Mutating a minibinder against a bacterial FHA domain-containing protein

The binder covers a surface made of loops on a bacterial FHA domain-containing protein, where charged side chains, hydrophobic side chains and exposed backbone lie close together.

Target sequence: MSELCTSCGKPLTPGARFCAECGAVVQRPPASPDVTGTIHSLGTTTDSGPLPPVDSPESADLEPGSHVLLIVRGPASGSRIELVGDEMTAGRSPETAIFLDDITVSRQHATFKRVGGGWQLVDLGSLNGTYVNRDRVDTVDLNKGDEIQIGKYRFHYLVGPGGGDE

Starting design, a helical minibinder of 74 residues: MFFMLETFQQIVGVTVDDIERMTSDEVLELMRKSKGFQDFIRLQFGRNISEERLGRLLEDAADFFPEMAREMNQ

Predicted starting complex, target first:
Amino acid sequence: MSELCTSCGKPLTPGARFCAECGAVVQRPPASPDVTGTIHSLGTTTDSGPLPPVDSPESADLEPGSHVLLIVRGPASGSRIELVGDEMTAGRSPETAIFLDDITVSRQHATFKRVGGGWQLVDLGSLNGTYVNRDRVDTVDLNKGDEIQIGKYRFHYLVGPGGGDE
Amino acid sequence: MFFMLETFQQIVGVTVDDIERMTSDEVLELMRKSKGFQDFIRLQFGRNISEERLGRLLEDAADFFPEMAREMNQ
């Protein structure tokens, strides 16, 4: 009768592009041409460097049990940011633990919170949104290999081998 | 992004040239005086957003608009 969100099972508003309850993107649209701002490679060839696979040797090079954001697109691509402590806020404000120098990033954009041996990403009410695996999110528990986009920055969330992961 | 700037121009009655010459604080002051623009933001981000979140959205937009205006005038 009505469309239901595949992530949360709540009814979707007719014509909605994402679920208002969980923030999941409606996954039924046909393929659309990619033009700029590559978020997912669907045959698109941009000048961005290659992205490592989720279980690549690059993950094996991390300290055991470490949690790392690898910048794969945007300023300082190739750099790694280790997630430490209990909370690390990301934003355009220099006061944030993860400083993202991009005018499309909100001053206090999102925060990474340690939860149960992993990390949770929480959008702090940003102007342009926080995206995980191409879905706009308000709050999400990160899984290793997740792709995160904040403004022009794109990250892979990597977890070092064999630690106390759970 | 252009949609938000165009709406601000229409509601407040300013041009791209006006915005390009303004500081973020000057743009923010116009936004804080404009109930119409604030209502538009609530339509975009949720009617129930807190005053604190509305304030942060306006600050972020005010930072962003002069840079967008400069790009449009290139």

Every structure here is predicted, and every binding outcome is inferred from those structures, not measured. Each mutant is made from the current lead, initially the starting design, and compared with it. Mutations always refer to the binder.

1. What do R56L and D63G, both in helix 5, do together? Predicted affinity decreases sharply. In the current lead, R56 hydrogen-bonds to the backbone of target L124, and D63 forms salt bridges with target R92 and R107. Neither new side chain can do the same, glycine may also loosen the helix, and the mutant cannot be placed reliably. Either mutation could be responsible.

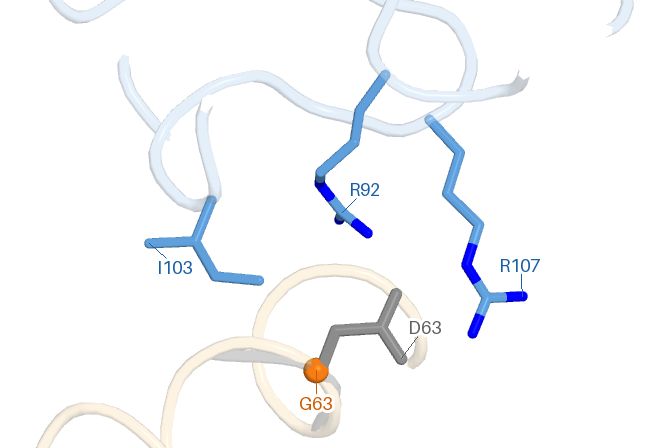
D63G near target R92, I103 and R107, overlaid on the earlier pose, with the old side chain gray, the new residue orange and target residues blue. Dashes in these pictures mark polar contacts in a single prediction; the description keeps to bonds found in a majority of the models.

2. What if D63G is paired with neighboring F64Y? This mutant is far less likely to bind, by the model, and its position on the target is uncertain. The acid facing target R92 and R107 is again missing. Tyrosine adds a hydroxyl where F64 rests against target I103 and T104, which may be costly to bury, but its own effect is not isolated.

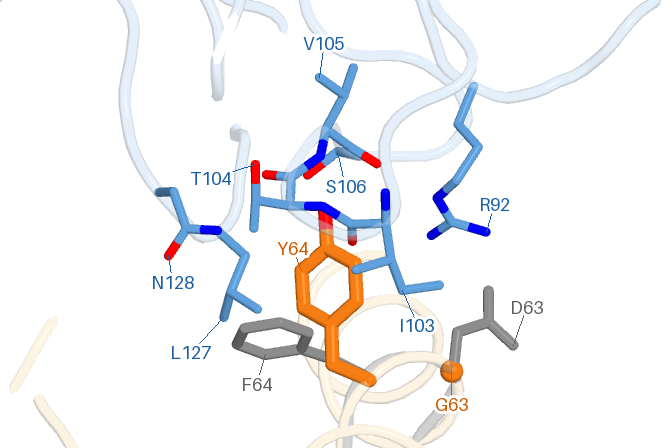
F64Y and D63G on the earlier pose, with target residues including R92, I103 and T104.

3. How do R53L and A61S in helix 5 fare? They are predicted to destabilize the complex greatly, leaving no dependable binding geometry. Beforehand, R53 lies against target G125 and A61 grazes target L127. Leucine may lack the reach of arginine, while serine is more polar than alanine and less favorable in a helix.

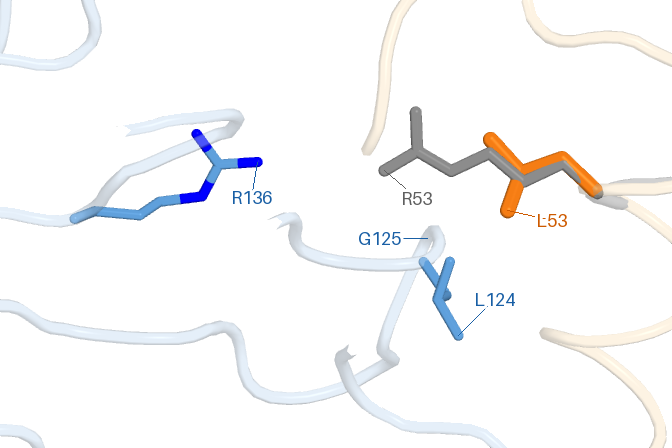
R53L on the earlier pose, with target L124, G125 and R136.

4. What follows from E67Y alone, further along helix 5? Predicted affinity increases, and this mutant becomes the current lead. Both side chains contact target I103, but an aromatic ring plausibly suits that hydrophobic residue better than a carboxylate does. The binder also shifts, so the gain may not be entirely local.

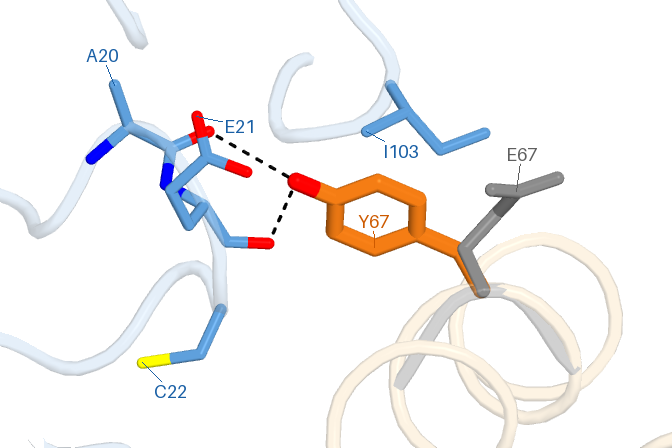
E67Y with target A20, E21, C22 and I103, the old binder overlaid on the new pose.

5. What is the effect of R56A with L57E in helix 5? The predicted effect is strongly negative, and the model finds no convincing arrangement. Alanine cannot reproduce the hydrogen bond from R56 to target L124. Glutamate puts a charge where L57 meets target L127, probably spoiling a hydrophobic contact.

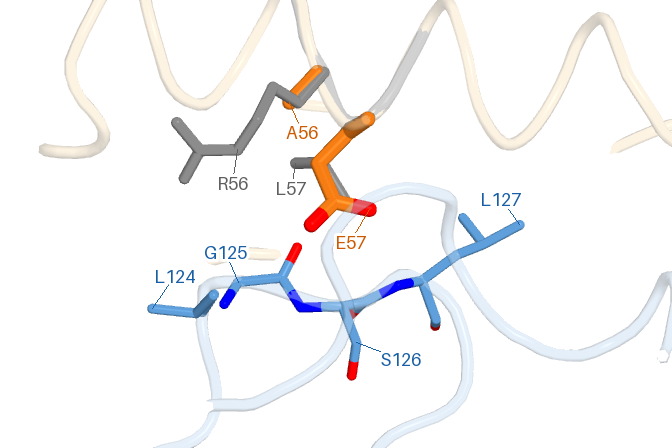
L57E and R56A on the earlier pose, beside target L124 through L127.

6. How does the complex respond to T7A in helix 1 and D39N in helix 4? The pair is predicted to stabilize it, and both are carried forward. Neither old residue has a consistent partner, whereas A7 meets target F18 and N39 meets target C22. As the binder shifts, its Q10 hydrogen-bonds to the backbone of target R17, and its I11 settles against target F18 and A20. The wider interface probably explains the gain, though neither mutation can take sole credit.

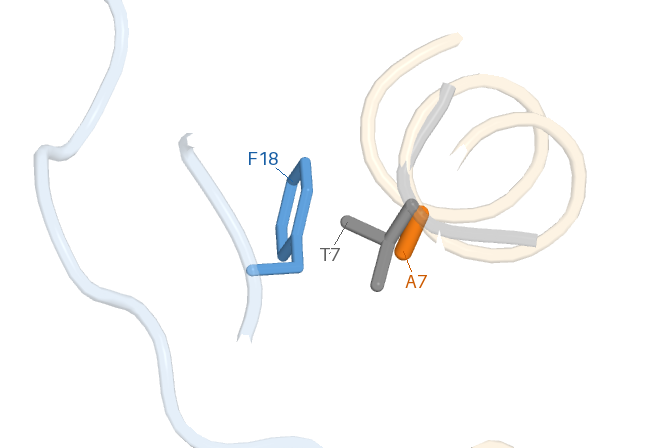
T7A beside target F18, the old binder overlaid on the new pose.

7. What happens with R56S and L57H? The mutant scores far below the current lead and has no well-defined placement. Serine is probably too short to reach the backbone of target L124 as arginine does, and histidine is a more polar, differently shaped partner for target L127 than leucine.

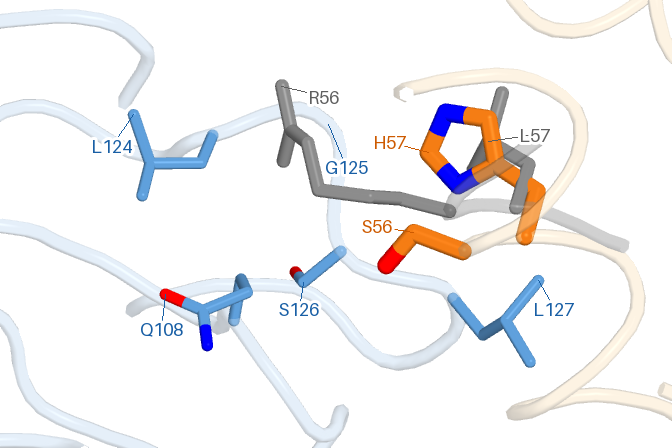
L57H and R56S with target Q108 and L124 through L127.

8. What about M1Y at the binder's N-terminus, combined with Y67V? Predicted affinity decreases steeply. Y1 reaches target T104 and N128, where M1 has no lasting contact. V67 still touches target I103, but lacks the ring and the hydrogen bond to target K152 that Y67 makes in the current lead. That loss may dominate, or the added bulk at position 1 may itself be unfavorable.

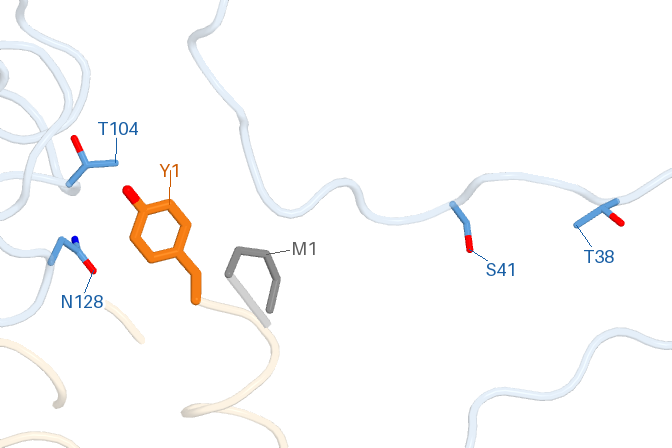
M1Y with target T38, S41, T104 and N128.

9. Where do Q10R in helix 1 and F45S in helix 4 leave the binder? It is less likely to bind, by the model. R10 stays against target F18 but loses glutamine's hydrogen bond to the backbone of target R17. S45 gives up the contact between F45 and target L127. Both losses could contribute.

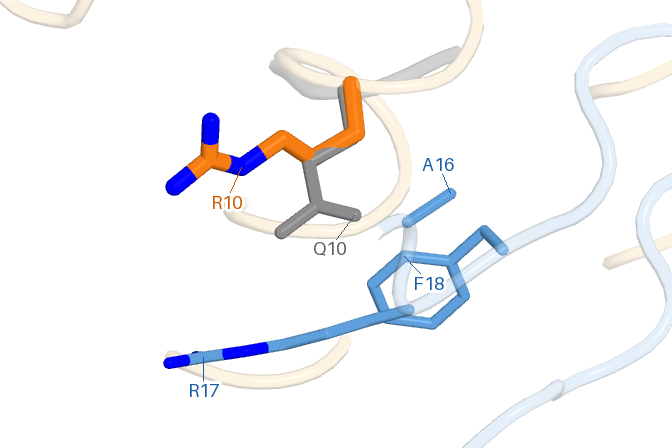
Q10R beside target A16, R17 and F18.

10. What comes of M1S and R70K, near opposite ends of the chain? The predicted effect is positive, and both mutations join the current lead. S1 only brushes target N128, while M1 has no regular partner, and neither arginine nor lysine at position 70 engages the target consistently. These contacts do not explain the gain.

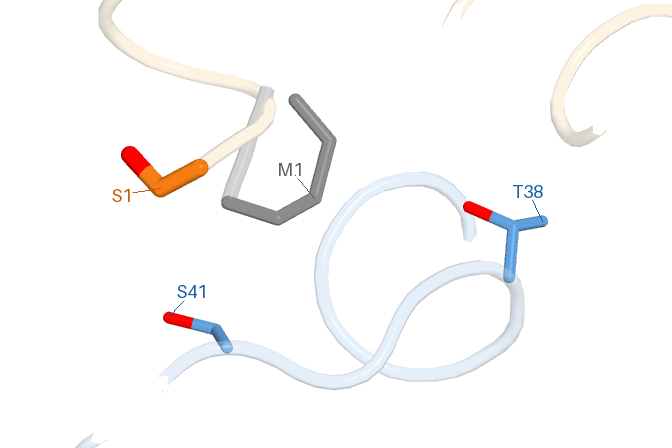
M1S with target T38 and S41.

11. How does F64L in helix 5 compare? It scores above the current lead and takes its place. Leucine keeps the contacts with target I103 and T104, although binder positions 64 and 61 both lose touch with target L127. A smaller hydrophobic side chain may fit more comfortably here, but the contacts alone do not show why.

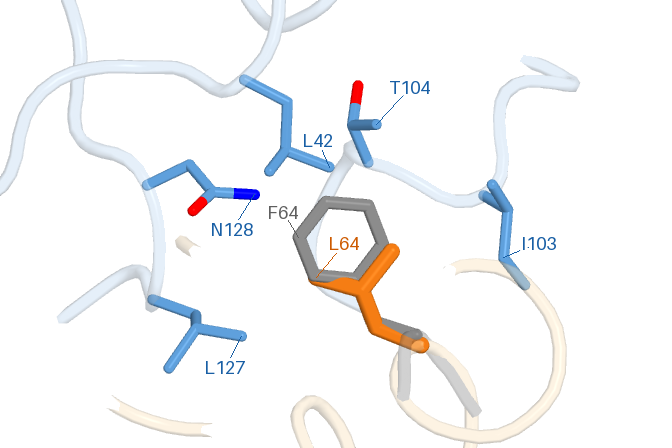
F64L among target residues including I103, T104 and L127.

12. What does the same exchange do in helix 4, as F45L? It is predicted to destabilize the complex severely. F45 rests on target L127, whereas L45 holds no contact, and binder L64 also loses target T104. Since serine loses the L127 contact too, this position appears to need the reach of the ring as well as hydrophobicity.

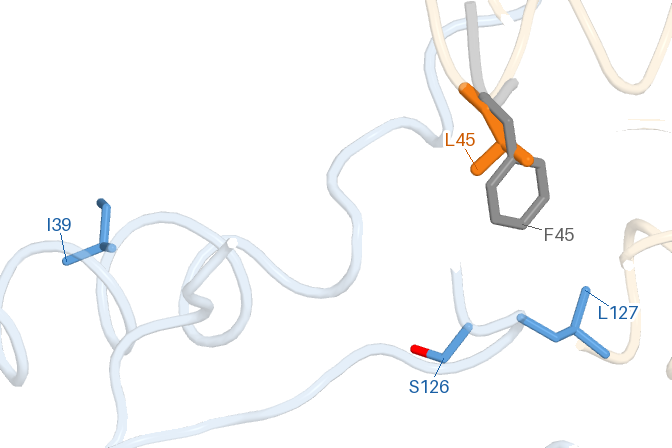
F45L with target I39, S126 and L127.

13. What results from E6I in helix 1 with L57F in helix 5? Binding becomes much less likely, by the model, with no trustworthy pose. Isoleucine cannot form the salt bridge to target R17 made by E6, which also lies against target F18. Phenylalanine keeps position 57 hydrophobic but may crowd target L127. The two effects cannot be separated.

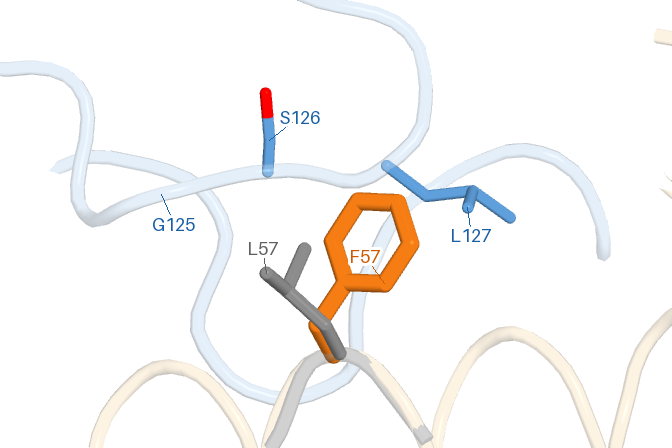
L57F beside target G125, S126 and L127.

14. What does D18E in helix 2 do? Predicted affinity is essentially unchanged, and the current lead stays. Neither acid has a persistent target contact, and the charge is conserved. Binder L64 loses target T104 here as well, suggesting that this contact alone matters little.

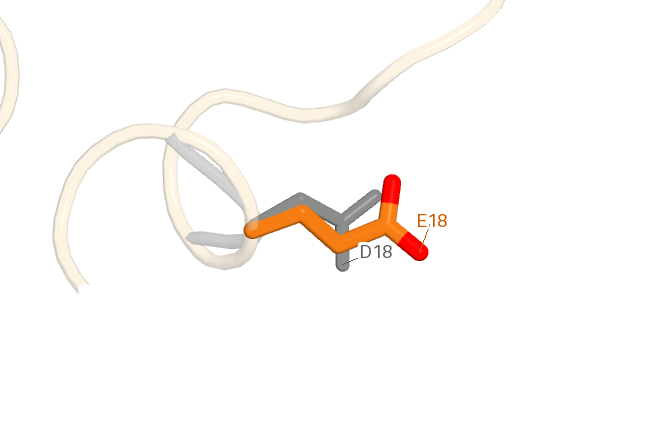
D18E, with no target residue near enough to draw.

15. How does G36Y in helix 4 turn out? The predicted effect is negative. G36 skims target A20 through G23, while tyrosine presses against target E21 and C22 and hydrogen-bonds to the E21 backbone. Meanwhile, binder Q10 and I11 lose their packing against target F18. The bulky ring seems to gain local contacts at the expense of more useful ones on helix 1.

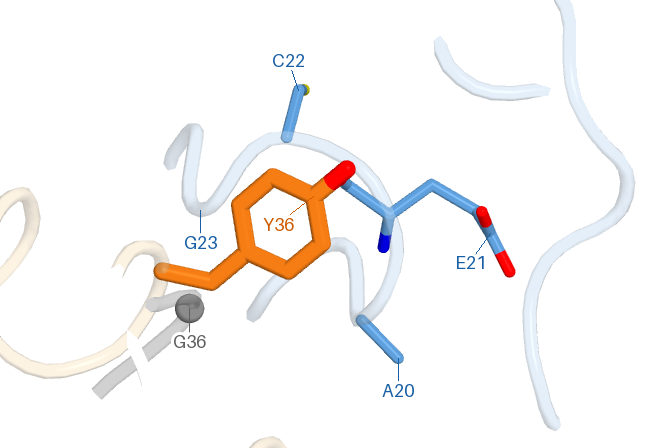
G36Y beside target A20, E21, C22 and G23.

16. Where does M4W in helix 1 rank? It scores below the current lead. Tryptophan retains methionine's contacts with target I39 and L127 and adds target L42, while binder L64 loses target T104. That loss also accompanies the neutral D18E, so the contacts give no clear explanation. Flexible methionine may simply fit better.

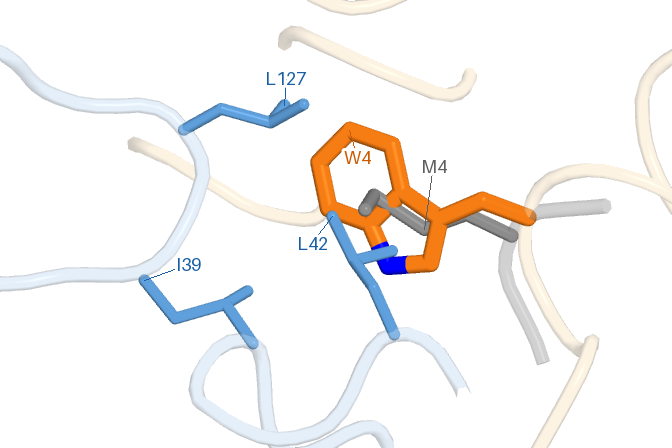
M4W with target I39, L42 and L127.

The best design overall is mutant 11, which carries M1S, T7A, D39N, F64L, E67Y and R70K. It scores far above the starting design, and its interface is predicted with confidence.

Its sequence: SFFMLEAFQQIVGVTVDDIERMTSDEVLELMRKSKGFQNFIRLQFGRNISEERLGRLLEDAADLFPYMAKEMNQ

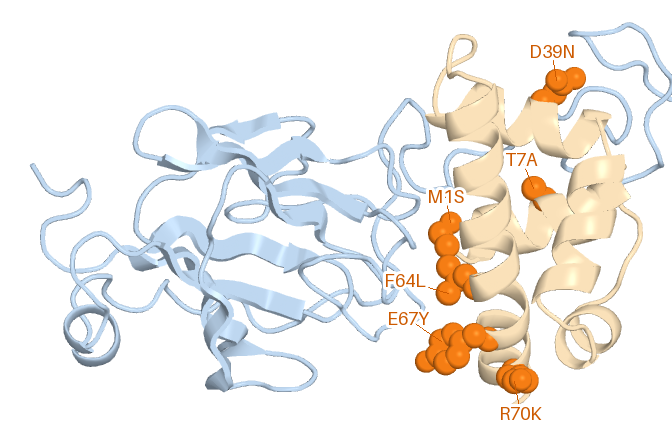
The whole final complex, with the target pale blue, the binder pale orange and side chains that differ from the start as orange spheres.

The predictions favor a binder that surrounds target L127 with hydrophobic side chains, here M4, F45 and L57. The evidence is clearest for phenylalanine at 45, and methionine is preferred to tryptophan at 4. Leucine appears suited to 57, although every replacement there comes with a second mutation. Over target I103, the predictions prefer leucine to phenylalanine at 64 and tyrosine to glutamate at 67.

Beside these contacts, binder E59, D60 and D63 offer acids to target R92 and R107, while the long side chains of binder R53 and R56 reach target G125 and L124. Support for 53, 56 and 63 comes from paired mutations, and for 59 and 60 from the modelled structure alone.

Around target F18, the favored design places a small A7 among hydrophobic F3, I11 and F40, with binder E6 and Q10 making polar contacts to target R17. The predictions argue against bulk at 36, a smaller side chain at 45, and combinations that remove R56 or D63. They also caution against judging a mutation by its added contacts, since larger residues at 4 and 36 touch more of the target locally yet lower predicted affinity.